Interviewer: The target is a bacterial PqqD family protein, or possibly one domain of it: MKRKESFLLQQVGDENLLVPIGAQVMDTNGIITLNASAVLIWEQLVEEKTEAELAAGLVERFDVGHDRAVADVRTFIGELRENGLLA

The starting design is an 89-residue minibinder: SITVIELIKDILKEMLKFAKELKGEEDEGERFVDAEIFKISIKDAKKIIKKRIRRYRKSKKEDESEEDKKILDNLKDLIKSFVNNRKNQ

Predicted complex (target, then binder):
């Protein structure tokens, strides 16, 4: 899977926001916030990635258990897909 | 310009605050990987944008004219320009 190019990650204060750009800036899913772990996944999705590759990134970066990383990646990717953020 | 960038960030911050108040923040415990969607209608977003541009124009009232009209008429383009033209800052 790979992220859509129509969203940009922007830090505003203490928040990490996905901002829709182009024709969708006013007419999309609203404002999306990401925590630090989600930002890591979003940034990796600039290229085609598998769930296993994303989970490995979480394990390496956040010292989280492998099974939890896999489960959380699946949940997050499902949410991204449902809200139209994946290509 | 730097001023336009600050206006855009201020607008995004206000839109987020408004959307959070509408949703009523359901924080049942922090998830390790989390994305939260704060929906805002186009109508409400336009109200916030218009209010902030009007306030910005008022603070610049002697120097404002064509630049402020551009911002007001083309906010979507300005947000896009802010994001697309920034490489390192």
């Amino acid at each position: 899977m790979k992220r859509k190019e129509s969203f940009l990650l922007q830090q505003v204060g203490d928040e990490n926001l996905l901002v829709p750009i182009g024709a969708q800036v006013m007419d999309t899913n609203g404002i999306i916030t990401l925590n630090a772990s989600a930002v890591l996944i979003w940034e990796q999705l600039v290229e085609e990635k598998t769930e296993a590759e994303l989970a490995a990134g979480l394990v390496e970066r956040f010292d989280v258990g492998h099974d939890r990383a896999v489960a959380d990646v699946r949940t997050f990717i499902g949410e991204l897909r449902e809200n139209g953020l994946l290509a | 310009s730097i001023t336009v960038i600050e206006l855009i960030k201020d607008i995004l911050k206000e839109m987020l605050k408004f959307a959070k108040e509408l949703k009523g923040e359901e924080d049942e415990g922090e998830r390790f990987v989390d994305a939260e969607i704060f929906k805002i209608s186009i109508k409400d977003a336009k109200k916030i944008i218009k209010k902030r541009i009007r306030r910005y124009r008022k603070s610049k009232k002697e120097d404002e004219s064509e630049e402020d009209k551009k911002i007001l008429d083309n906010l979507k383009d300005l947000i896009k320009s802010f994001v697309n033209n920034r490489k390192n800052q």

Where do they meet?

Designer: Binder residues 34 to 38 run along the target's I31 to N35, pairing backbone to backbone. Binder F32 and V33 nestle against target helices, while the binder's first helix lies over target V12, E15 and V19. All structures here are modeled, so every effect on binding is a prediction, not a measurement.

Interviewer: What happens with L16R and V33S together?

Designer: The variant is inferior by the score, and cannot be placed confidently. In the starting binder, L16 in the first helix touches target E15, I31 and T33, and loop residue V33 sits among target A38, I41, L58 and F76. Polar replacements probably suit these largely greasy surroundings poorly, though either could be responsible.

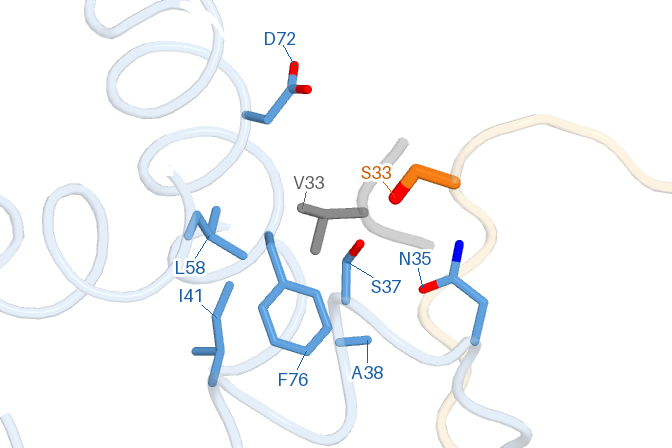
V33S overlaid on the earlier pose near target A38, I41 and F76, with the old side chain gray, the new one orange and target residues blue. Each close-up shows one of several predicted models, with close polar atoms joined by dashes; only those that persist from model to model count as bonds in the text.

Interviewer: And E36Y with F82Y?

Designer: That pair is predicted to diminish binding, and leaves the pose uncertain. Binder E36 pairs with target T33 through its backbone, and F82, in the third helix, has no stable contact in the starting design. Neither fact explains the loss.

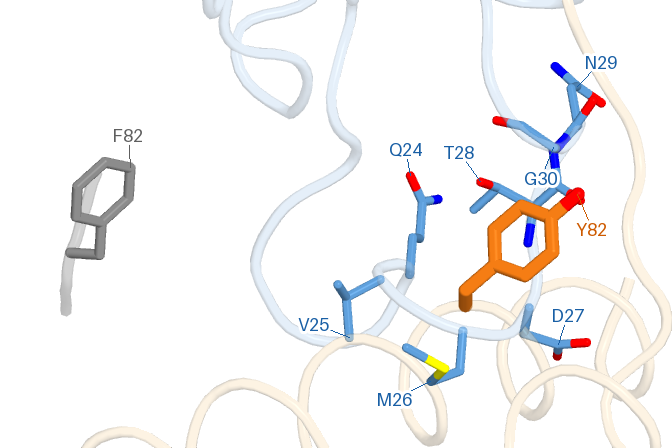
F82Y overlaid on the earlier pose, near target V25, M26 and G30.

Interviewer: What about A35D and A45S?

Designer: This variant is inferior by the score, with no reliable pose. Binder A35, on the strand, rests against target F76, where burying a charge would plausibly be costly. A45, in the second helix, has no lasting target contact, but its share is unknown.

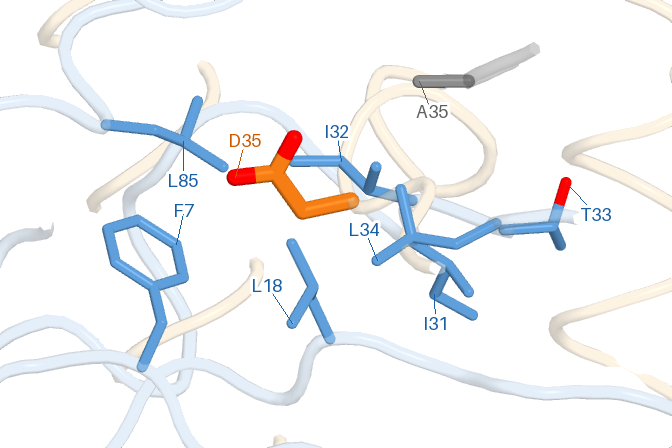
A35D overlaid on the earlier pose, near target I32, T33 and L34.

Interviewer: Take D34N alone.

Designer: Predicted binding is about unchanged, so the starting design remains the running best. Either residue at this binder loop position hydrogen-bonds to target N35 through the backbone, which suggests the charge is dispensable.

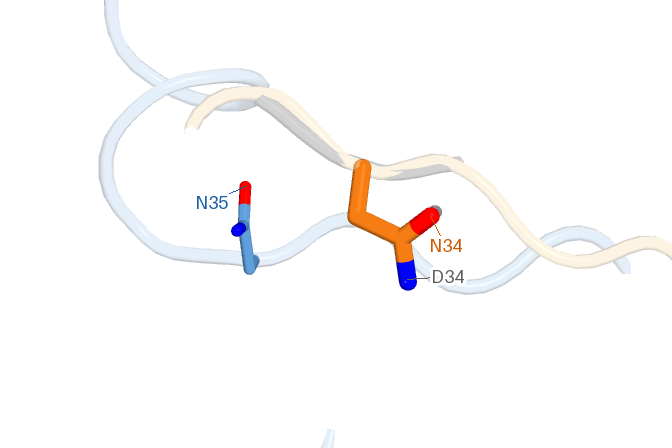
D34N beside target N35.

Interviewer: How do D34S and A35L fare?

Designer: They are predicted to boost binding, and the variant becomes the running best. Binder S34 keeps the bonds to target N35. L35 reaches target I32 and L34 as well as F76, although binder L12 loses target V19. Better filling of a hydrophobic hollow is the likely reason, but the two changes aren't separated.

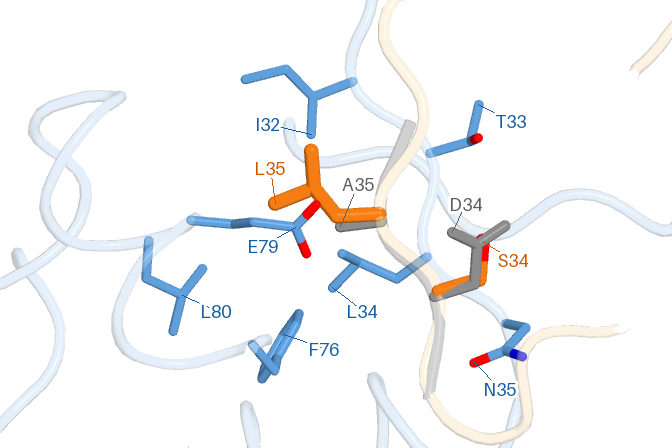
A35L and D34S with target I32, L34, N35 and F76.

Interviewer: Suppose that leucine changes, L35I.

Designer: The variant is roughly level by the score, and leucine stays. Isoleucine touches the same target residues plus E79, so the hollow seems to accept either shape.

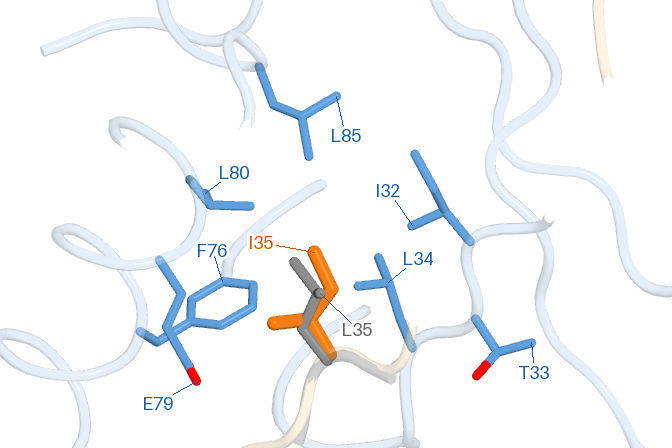
L35I among target I32, L34, F76 and E79.

Interviewer: And L35Y?

Designer: It is predicted to diminish binding sharply. Tyrosine touches the same residues as isoleucine, while binder S81 gains a hydrogen bond to target G22's backbone and binder F32 loses target D72. Those contacts hardly account for such a drop; the large ring and its hydroxyl may fit the hollow badly.

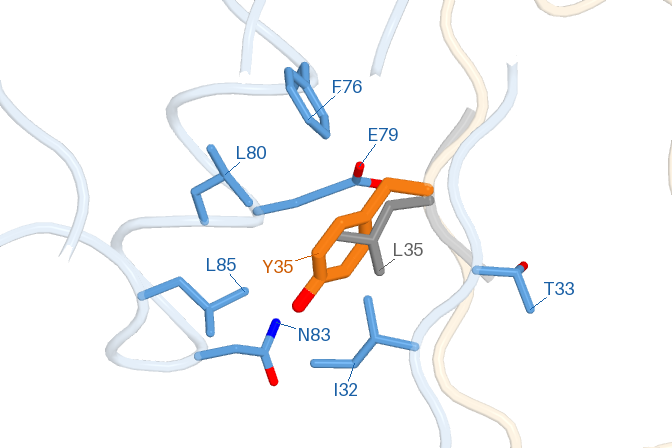
L35Y among target I32, F76, E79 and L80.

Interviewer: What do K13L and L78F do?

Designer: The variant is superior by the score, and both changes carry forward. Binder L13 keeps the lysine's contact with target V12 and adds E15. In the third helix, L78 only grazes target P20, whereas F78 lies against V19, P20 and I31. Binder I37, N74 and L75 also gain target I32, I21 and V19, respectively. The ring may help seat that helix on a nonpolar patch, though L13 could contribute too.

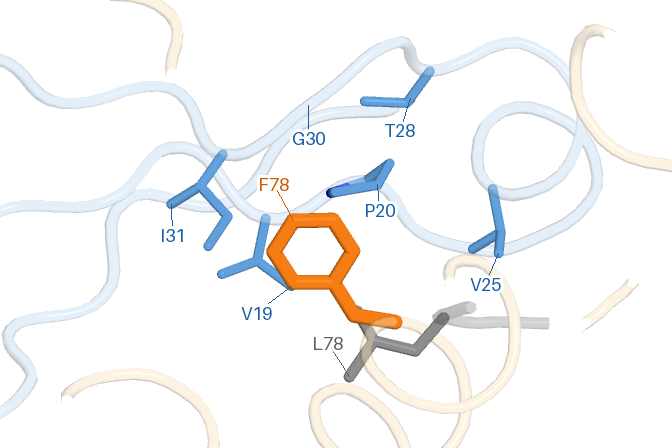
L78F with target V19, P20 and I31.

Interviewer: Consider R31H with K87F.

Designer: Predicted binding is diminished. Both are binder loop positions. H31 keeps a backbone bond to target N35 but lacks arginine's salt bridge to E79. F87 still touches target T28, but gives up the lysine's hydrogen bond to that backbone and its contact with M26. Either lost polar link could matter.

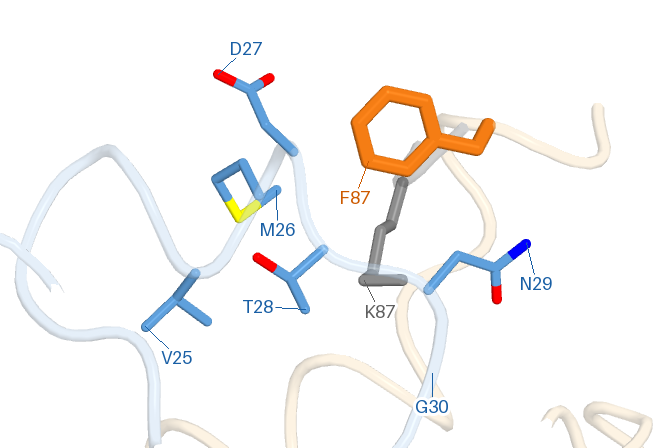
K87F near target M26 and T28.

Interviewer: What about F78M and F82Y?

Designer: By the score, this variant is inferior. Binder M78 merely brushes target P20, and the contacts gained by I37, N74 and L75 disappear. In the running best, F82 lies on target G30 and I31; Y82 instead touches P20 and I31 and hydrogen-bonds to L18's backbone. That new bond apparently cannot offset the looser packing.

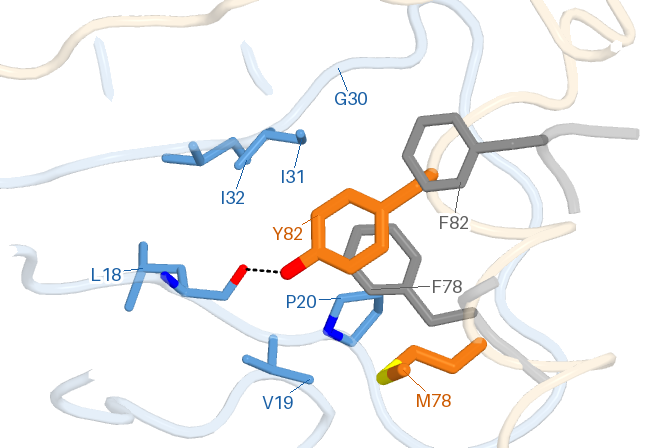
F82Y and F78M near target L18, P20 and I31, with the old binder overlaid on the new pose.

Interviewer: And D10F with N74H?

Designer: Together they are predicted to boost binding, giving a new running best. Binder position 10, in the first helix, has no steady target contact before or after, and H74 touches target I21 just as asparagine does. Binder L12 gains target L17, but the cause of the improvement is unclear.

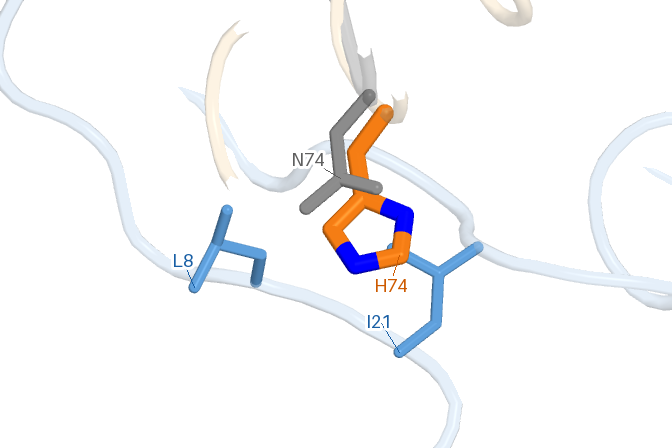
N74H near target L8 and I21.

Interviewer: How about K9I and F82L?

Designer: The variant is far inferior by the score. In the binder's first helix, I9 trades target V12 for Q10 and V19, while L12 moves from target L17 to V19 and M15 gains target I31. L82 loses the ring's hold on target G30 and I31, and binder I37 and K39 lose target I32 and N29. This looks like a shifted fit, to which either change may contribute.

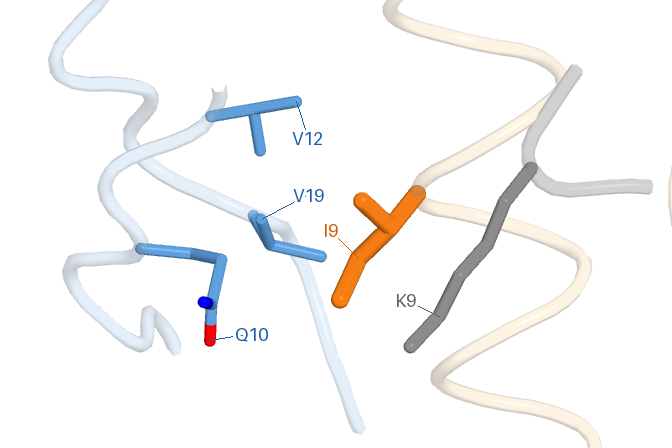
K9I near target Q10, V12 and V19, with the old binder overlaid on the new pose.

Interviewer: What comes of S34N and F82Q?

Designer: They are predicted to diminish binding. Binder N34 preserves the bonds to target N35. Q82 replaces packing on target G30 and I31 with a hydrogen bond to G30's backbone, and binder F32 loses target D72. Since asparagine is tolerated at 34 in the starting design, the missing ring is the likelier cause.

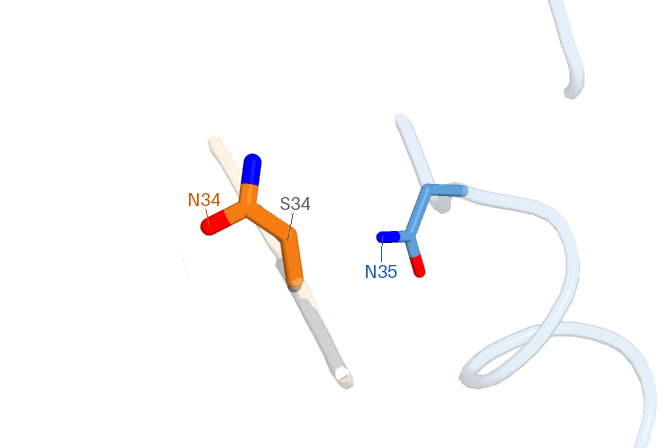
S34N beside target N35.

Interviewer: Take S59M by itself.

Designer: It is superior by the score, and joins the running best. Neither residue at this binder loop position contacts the target steadily. Binder L35 gains target L80, so the effect may be indirect, but the contacts don't show how.

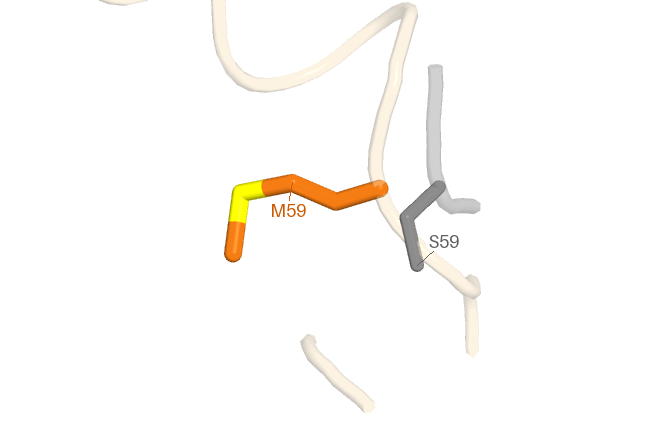
S59M, with no target residue close enough to draw.

Interviewer: And S34K?

Designer: Predicted binding stays about the same, so serine remains. Lysine keeps the backbone bonds to target N35. Binder E30 and F32 gain backbone hydrogen bonds to target R68 and D72, respectively, while R31 loses its bond to target N35 and F32 loses packing on target L58 and D72. These shifts may roughly cancel.

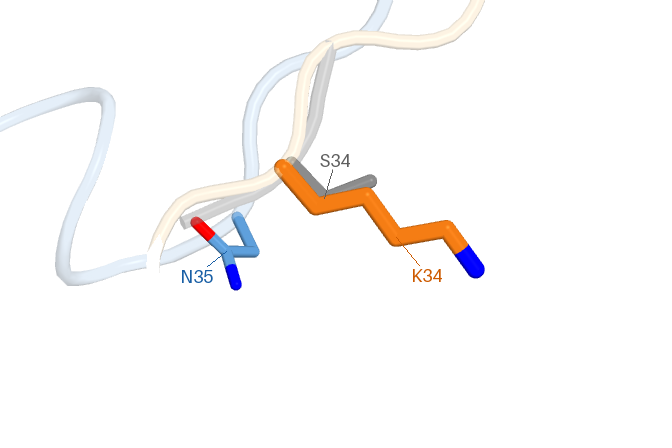
S34K beside target N35.

Interviewer: What does K20L do?

Designer: It is predicted to diminish binding greatly. Binder K20, in the first helix, forms a salt bridge with target E15. Leucine finds no stable contact, and binder I37 loses target I32 as well. With only one change made, this argues that the charge pair matters.

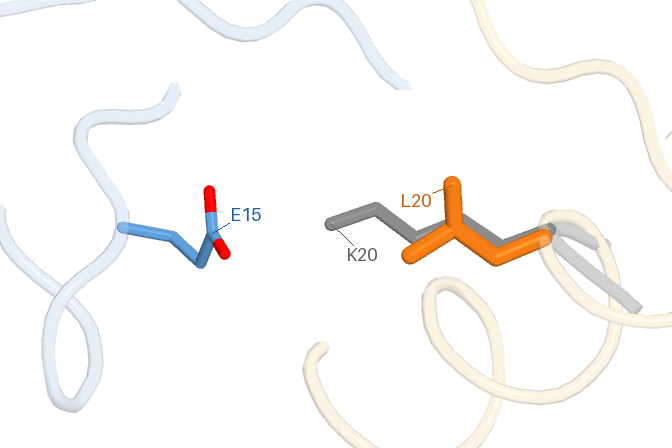
K20L near target E15.

Interviewer: Which design is best overall?

Designer: The one carrying D10F, K13L, D34S, A35L, S59M, N74H and L78F. It is far superior to the start by the score, with a confidently predicted interface: SITVIELIKFILLEMLKFAKELKGEEDEGERFVSLEIFKISIKDAKKIIKKRIRRYRKMKKEDESEEDKKILDHLKDFIKSFVNNRKNQ

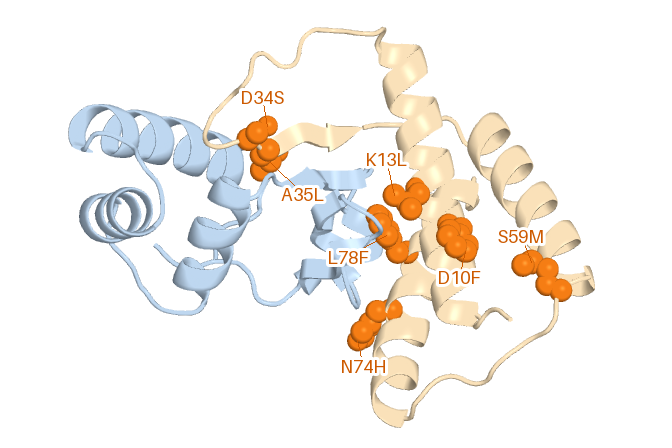
The final complex, with the target pale blue, the binder pale orange and changed side chains as orange spheres.

Interviewer: What does this target want from a binder?

Designer: The predictions favor backbone pairing from binder positions 34, 36 and 38 to target N35, T33 and I31, with latitude in the side chain at 34. They favor leucine or isoleucine at binder 35, against target I32, L34 and F76, and lysine at binder 20, opposite target E15.

Evidence from paired changes is less certain. It supports nonpolar L16 and V33 in the binder, R31 facing target E79, and phenylalanines at 78 and 82 over target V19, P20, G30 and I31. Binder F32 also packs broadly against target L58, F62 and V64, though no variant tests it.

The models discourage tyrosine at 35 and losing the salt bridge at 20. More tentatively, they disfavor putting charge into the hydrophobic contacts, or trading the third helix's phenylalanines for smaller or more polar side chains, even when a new hydrogen bond forms.